Fitting an antibody to the surface of BP1738

The patch of UPF0337 protein BP1738 that this antibody Fv covers is built from helices and their adjoining loops. It is rich in charge, with glutamates, arginines and lysines set among alanines and a few aromatic rings. All the structures and binding outcomes here come from computation, and none has been measured.

Target: MNNDIVAGKWKQLTGKAKAAWGELTDDELTRTEGNAERLAGLIQERYGKTKEQAQREVREFFDRNP

Starting design: VH: QVQLQESGPGLVKPSQTLSLTCSFSGFSLSTGYHLVGWIRQPSGKGLEWLAHIDSSGYTNYNPSLKSRLTISKDTSKNQVSLKITSVTAADTAVYFCAHARYFTRRFDYWGQGTLVTVSS VL: DIQMTQSTSSLSASVGDRVTITCRASQSIKKLLNWYQQKPGKAVKLLILYASKLQSGVPSRFSGSGSGTDYTLTISSLQQEDFATYFCQQAYGNSGTFGQGTKLEIK

Numbering runs sequentially along each chain, with no antibody scheme. Binder residues are marked VH or VL, and unmarked residues belong to the target. Each candidate is compared with the working design, the best so far.

What does changing VH serine 56 to glycine and VL leucine 32 to asparagine do to the strength of the complex? The serine, in CDR-H2, grazes Glu60 and Arg64, while the leucine, in CDR-L1, rests on Tyr47.

Prediction: It strengthens it, and both substitutions are kept. VL Asn32 hydrogen-bonds to the backbone of Arg46, which a leucine side chain cannot do, and VH Asp54 gains a salt bridge with Arg56. Either substitution could be responsible.

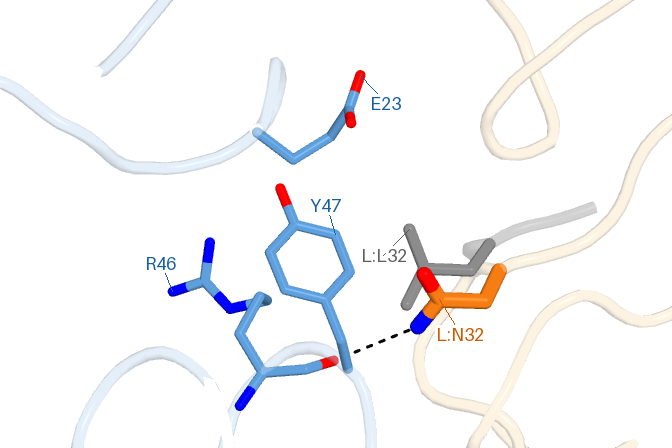
VL leucine 32 to asparagine near Glu23, Arg46 and Tyr47, with the old side chain gray, the new one orange and target residues blue. Each close-up shows one of several predicted models, with close polar atoms joined by dashes; the text goes by what most predictions agree on, which may be fewer bonds.

True or false: changing VL asparagine 32 to tyrosine and VL tyrosine 50 to arginine alters binding very little? The asparagine holds the Arg46 backbone, and the CDR-L2 tyrosine lies against Glu23.

Prediction: False; binding deteriorates sharply, and the pair is dropped. No reliable pose emerges, so crowding by the new ring or repulsion from Arg46 can only be guesses.

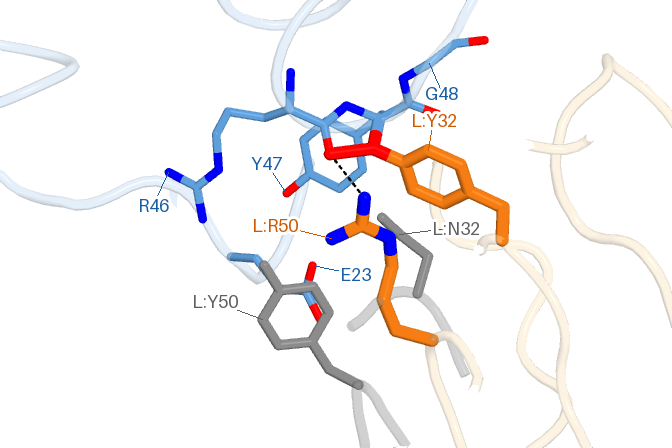
VL asparagine 32 to tyrosine and VL tyrosine 50 to arginine, with Glu23, Arg46 and Tyr47.

In CDR-H3, VH Arg106 forms a salt bridge with Glu23, and in CDR-L3, VL Tyr92 covers Tyr47 and Gly48. With VH arginine 106 to proline and VL tyrosine 92 to proline, does binding drop?

Prediction: Yes, steeply, so the working design stands. The complex cannot be modelled with confidence. Proline offers neither the charge nor the aromatic ring, and it may distort both loops.

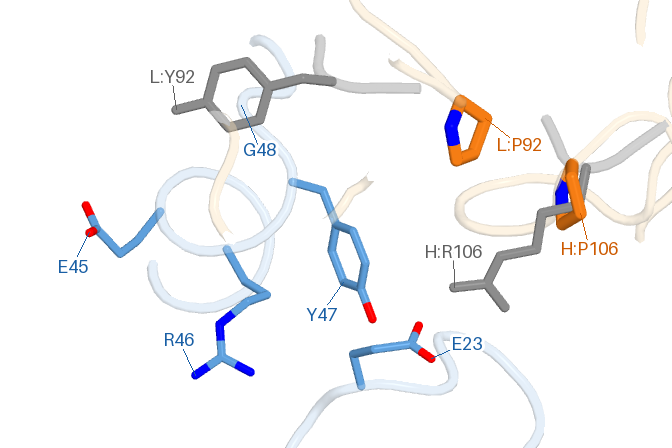
VL tyrosine 92 to proline and VH arginine 106 to proline, overlaid on the earlier pose near Glu23, Tyr47 and Gly48.

What do VH tyrosine 102 to glycine and VH threonine 104 to isoleucine, both in CDR-H3, do to the complex? In the working design the tyrosine has no lasting target contact, and the threonine only brushes Trp21.

Prediction: They strengthen it and are carried forward. VH Ile104 settles against Tyr47, a good match of aliphatic side chain and aromatic ring. Glu60 now meets VH Phe103 and bonds to the VH Gly56 backbone, though it also sits near the like-charged VH Asp54. Better packing and a freer loop may both contribute.

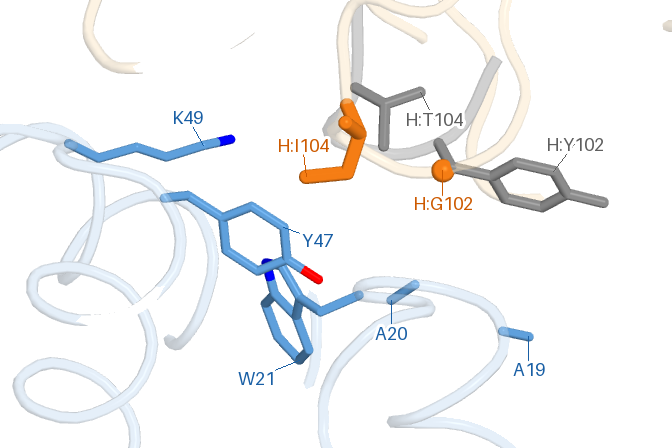
VH threonine 104 to isoleucine and VH tyrosine 102 to glycine, with Ala19, Ala20, Trp21 and Tyr47.

True or false: VH glycine 102 to phenylalanine with VH arginine 106 to histidine makes little difference? The glycine skims Ala19 and Ala20, and the arginine pairs with Glu23.

Prediction: False; binding is far weaker, and neither is kept. VH Phe102 reaches Glu60, but VH His106 finds no steady partner, and VH Phe103 loses its backbone bond to Ala20. Histidine, shorter and mostly neutral, is probably a poor stand-in for arginine, though the added ring may share the blame.

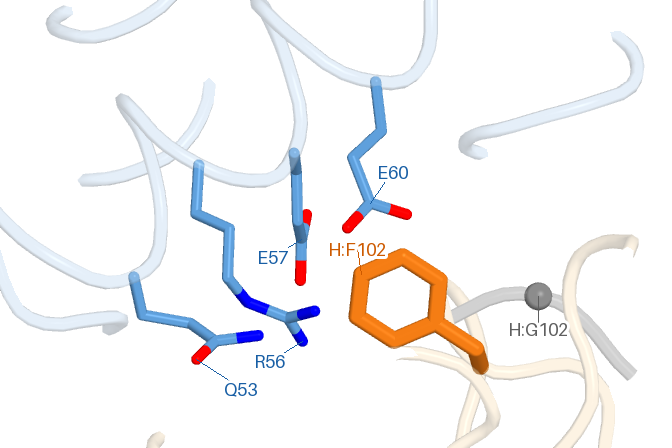
VH glycine 102 to phenylalanine near Arg56, Glu57 and Glu60, with the old binder overlaid on the new pose.

Does binding drop with VH glycine 32 to leucine and VL glycine 93 to glutamate? Both glycines hydrogen-bond through their backbones, the first from CDR-H1 to Arg64 and the second from CDR-L3 to the Tyr47 backbone.

Prediction: Yes, it drops a long way, and the glycines stay. There is no trustworthy pose to inspect, but such close backbone approaches may leave little room for side chains.

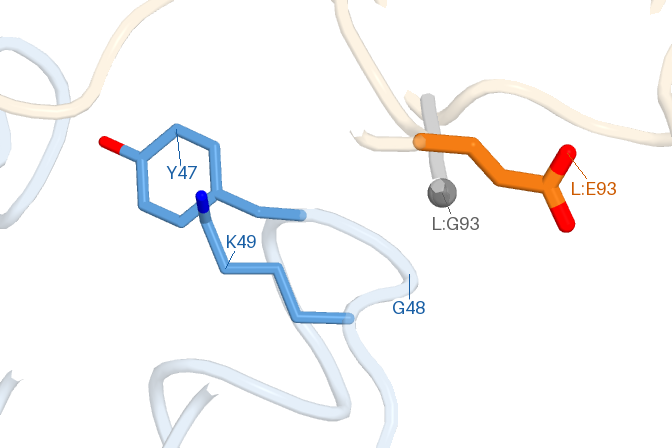
VL glycine 93 to glutamate, with Tyr47, Gly48 and Lys49.

What does VH tyrosine 58 to isoleucine do to the strength of the complex? This CDR-H2 ring leans on Gln53 and Arg56.

Prediction: Nothing notable, so the tyrosine remains. Isoleucine still lies against Arg56, suggesting that this contact does not need a ring.

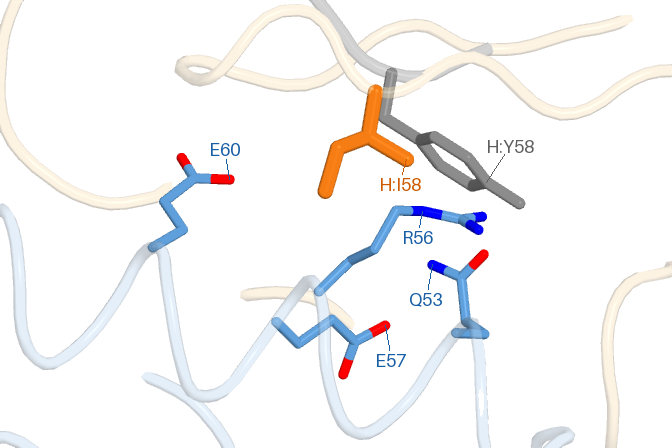
VH tyrosine 58 to isoleucine, with Gln53, Arg56, Glu57 and Glu60.

The VH Gly56 backbone bonds to Glu60, VL Tyr92 covers Tyr47 and Gly48, and VL Asn94 grazes Thr50 and Gln53. True or false: VH glycine 56 to phenylalanine, VL tyrosine 92 to phenylalanine and VL asparagine 94 to aspartate together change binding very little?

Prediction: True, and none is adopted. VL Phe92 keeps the same partners, so the hydroxyl looks dispensable, and VL Asp94 stays peripheral. VH Phe56 trades the backbone bond for packing against Glu60, Asp63 and Arg64, perhaps an even exchange.

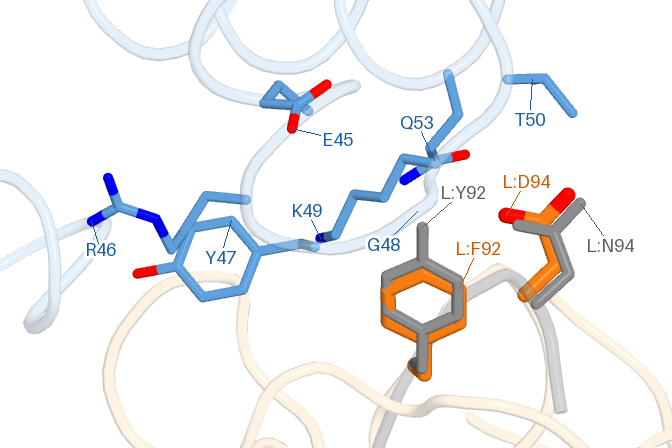
VL tyrosine 92 to phenylalanine and VL asparagine 94 to aspartate, with Tyr47, Gly48, Thr50 and Gln53.

Judge VH glycine 56 to leucine with VH isoleucine 104 to threonine: does binding drop? The glycine bonds to Glu60, and the isoleucine sits against Tyr47.

Prediction: Yes, heavily, and the candidate is set aside. VH Leu56 touches Glu60 without the hydrogen bond, VH Thr104 hardly reaches Tyr47, and VL Lys53 loses its salt bridge with Glu23. Since the previous candidate tolerates bulk at VH 56, losing the isoleucine is the likelier cause, although it is not tested alone.

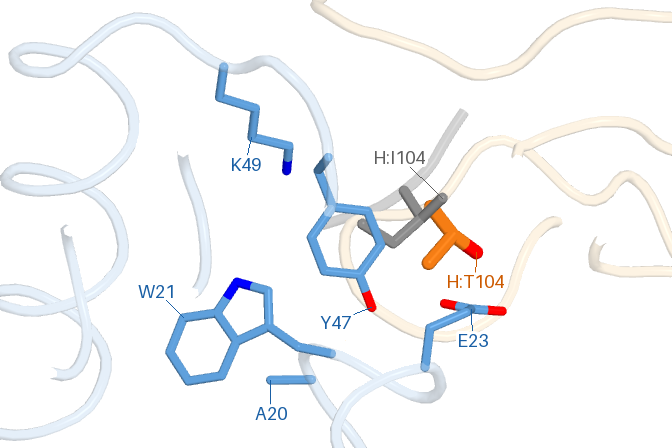
VH isoleucine 104 to threonine, with Trp21, Glu23 and Tyr47.

What does VH threonine 31 to lysine do to the complex? This CDR-H1 residue makes only glancing contact with Arg64.

Prediction: Nothing of note, and the threonine stays. The lysine is just as loosely engaged, which probably explains why its charge matters so little.

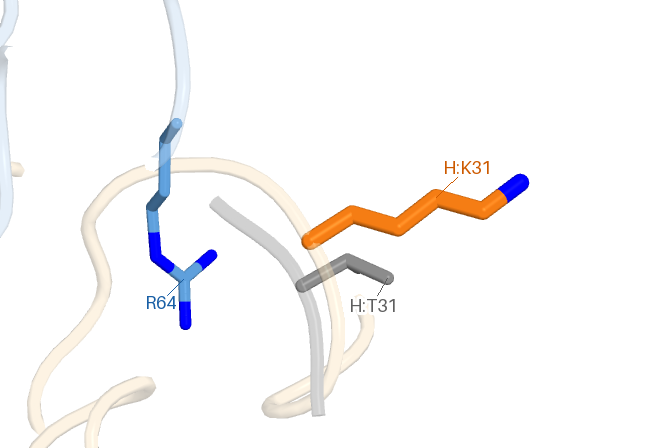
VH threonine 31 to lysine, with Arg64.

True or false: VH aspartate 54 to serine leaves binding much as it is? The aspartate, in CDR-H2, lies close to Glu60, which is also negative.

Prediction: False; binding improves, and this becomes the working design. VH Ser54 hydrogen-bonds to Glu60, and the backbones of VH Leu29 and VH Ser30 gain bonds to Arg64. The likely benefit is that a hydroxyl donor replaces a repelling charge.

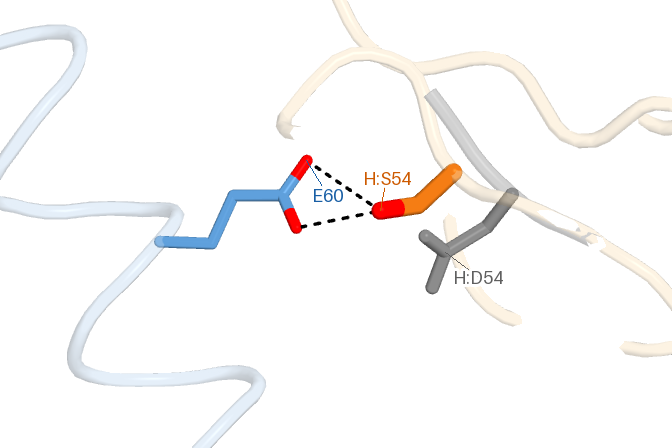
VH aspartate 54 to serine, with Glu60.

Does binding drop with VH glycine 32 to glutamine and VL glycine 93 to aspartate? These glycines make the backbone bonds to Arg64 and Tyr47, respectively.

Prediction: Yes, greatly, and both substitutions are discarded. The binder shifts, both bonds vanish, and CDR-H1 loses further links to Arg64 and Asn65. New contacts elsewhere apparently fail to compensate, and at least one of these positions seems to need glycine.

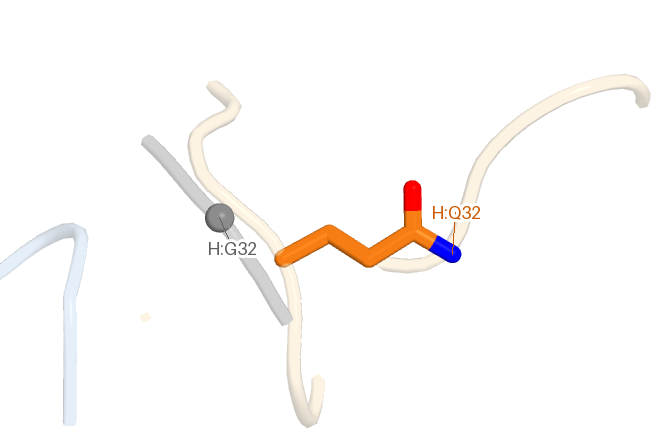
VH glycine 32 to glutamine, with the old binder overlaid on the new pose.

What do VH glycine 56 to tyrosine and VL glycine 93 to methionine do to the complex? The first glycine bonds to Glu60 and the second to Tyr47.

Prediction: They weaken it and are not kept. VH Tyr56 preserves its backbone bond and adds a hydrogen bond to Asp63, whereas VL Met93 loses the bond to Tyr47. That points toward the methionine without proving it.

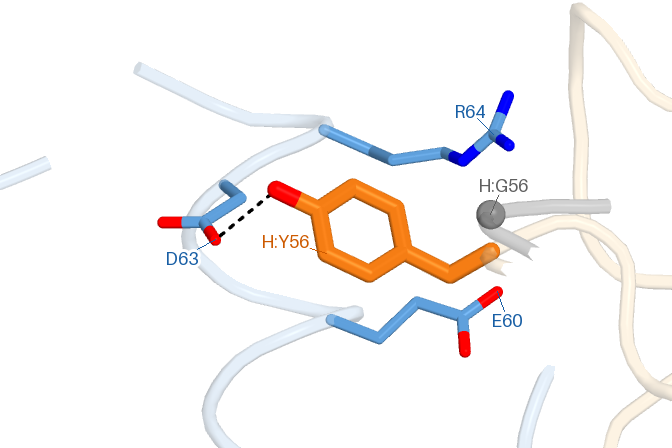
VH glycine 56 to tyrosine, with Glu60, Asp63 and Arg64.

Judge VH arginine 101 to tyrosine with VL lysine 53 to tyrosine: does binding drop? The CDR-H3 arginine brushes Ala19, and the CDR-L2 lysine forms a salt bridge with Glu23.

Prediction: Yes, by a wide margin, so the working design is unchanged. Neither tyrosine holds on to the target, and VL Lys30 loses its salt bridge with Glu45. Removing positive charge from a binder facing these glutamates is a plausible cause.

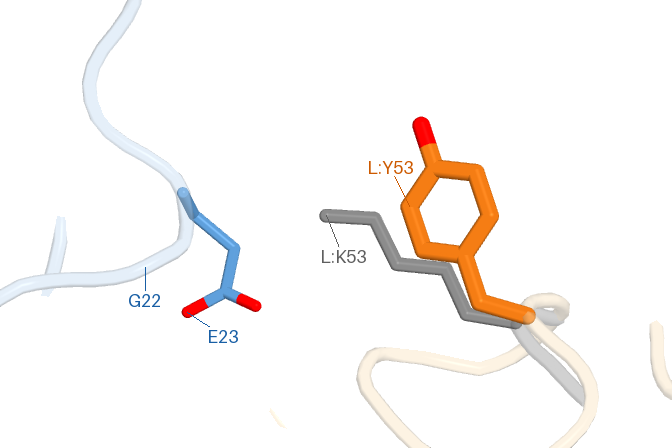
VL lysine 53 to tyrosine, with Gly22 and Glu23.

VH Tyr58 rests on Arg56, VH Phe103 nestles among Ala20, Trp21, Glu57 and Glu60, and VL Asn94 skims Thr50 and Gln53. True or false: VH tyrosine 58 to isoleucine, VH phenylalanine 103 to tyrosine and VL asparagine 94 to glutamine change binding very little?

Prediction: False; binding improves, and all three are kept. VH Tyr103 retains the old contacts and adds a hydrogen bond to Glu60. VH Ile58 spans Arg56, Glu57 and Glu60, and the longer VL Gln94 settles on Thr50. The isoleucine alone is neutral in an earlier background, so the gain may come from the other substitutions or from the combination.

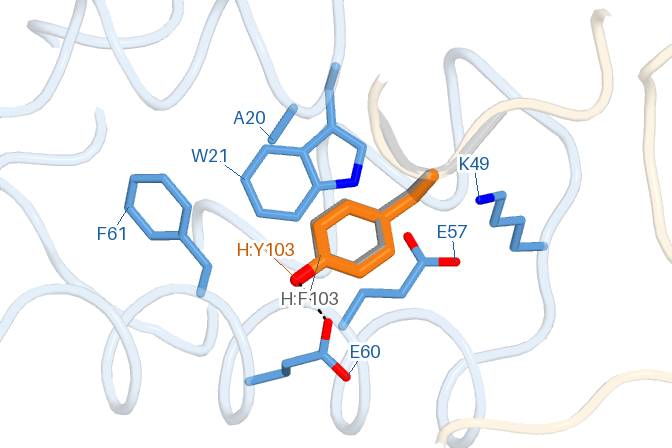
VH phenylalanine 103 to tyrosine, with Ala20, Trp21, Glu57 and Glu60.

This last candidate is the best overall, with a confidently modelled interface and predicted binding far better than the starting design's.

Final design: VH: QVQLQESGPGLVKPSQTLSLTCSFSGFSLSTGYHLVGWIRQPSGKGLEWLAHISSGGITNYNPSLKSRLTISKDTSKNQVSLKITSVTAADTAVYFCAHARGYIRRFDYWGQGTLVTVSS VL: DIQMTQSTSSLSASVGDRVTITCRASQSIKKNLNWYQQKPGKAVKLLILYASKLQSGVPSRFSGSGSGTDYTLTISSLQQEDFATYFCQQAYGQSGTFGQGTKLEIK

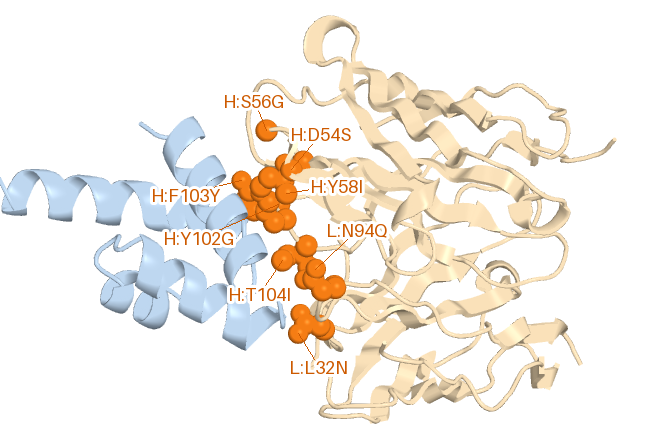
The final complex, with the target pale blue, the binder pale orange and side chains that differ from the start as orange spheres.

So what does this target want? The predictions favor an aromatic ring at VH 103 against Ala20 and Trp21, with a hydrophobic side chain at VH 104 and a ring at VL 92 against Tyr47. They favor neutral hydrogen-bond donors, as with VH Ser54 and VH Tyr103 facing Glu60 and VL Asn32 facing the Arg46 backbone. Positive charges suit VH 106 and VL 53 opposite Glu23, and VL 30 opposite Glu45.

They also favor glycine at VH 32 and VL 93, where the binder's backbone does the bonding, while VH 31 and VH 58 look more forgiving. They argue against a negative charge at VH 54 and, on the evidence of combined substitutions, against proline at VH 106 or VL 92 and giving up the salt bridges to Glu23.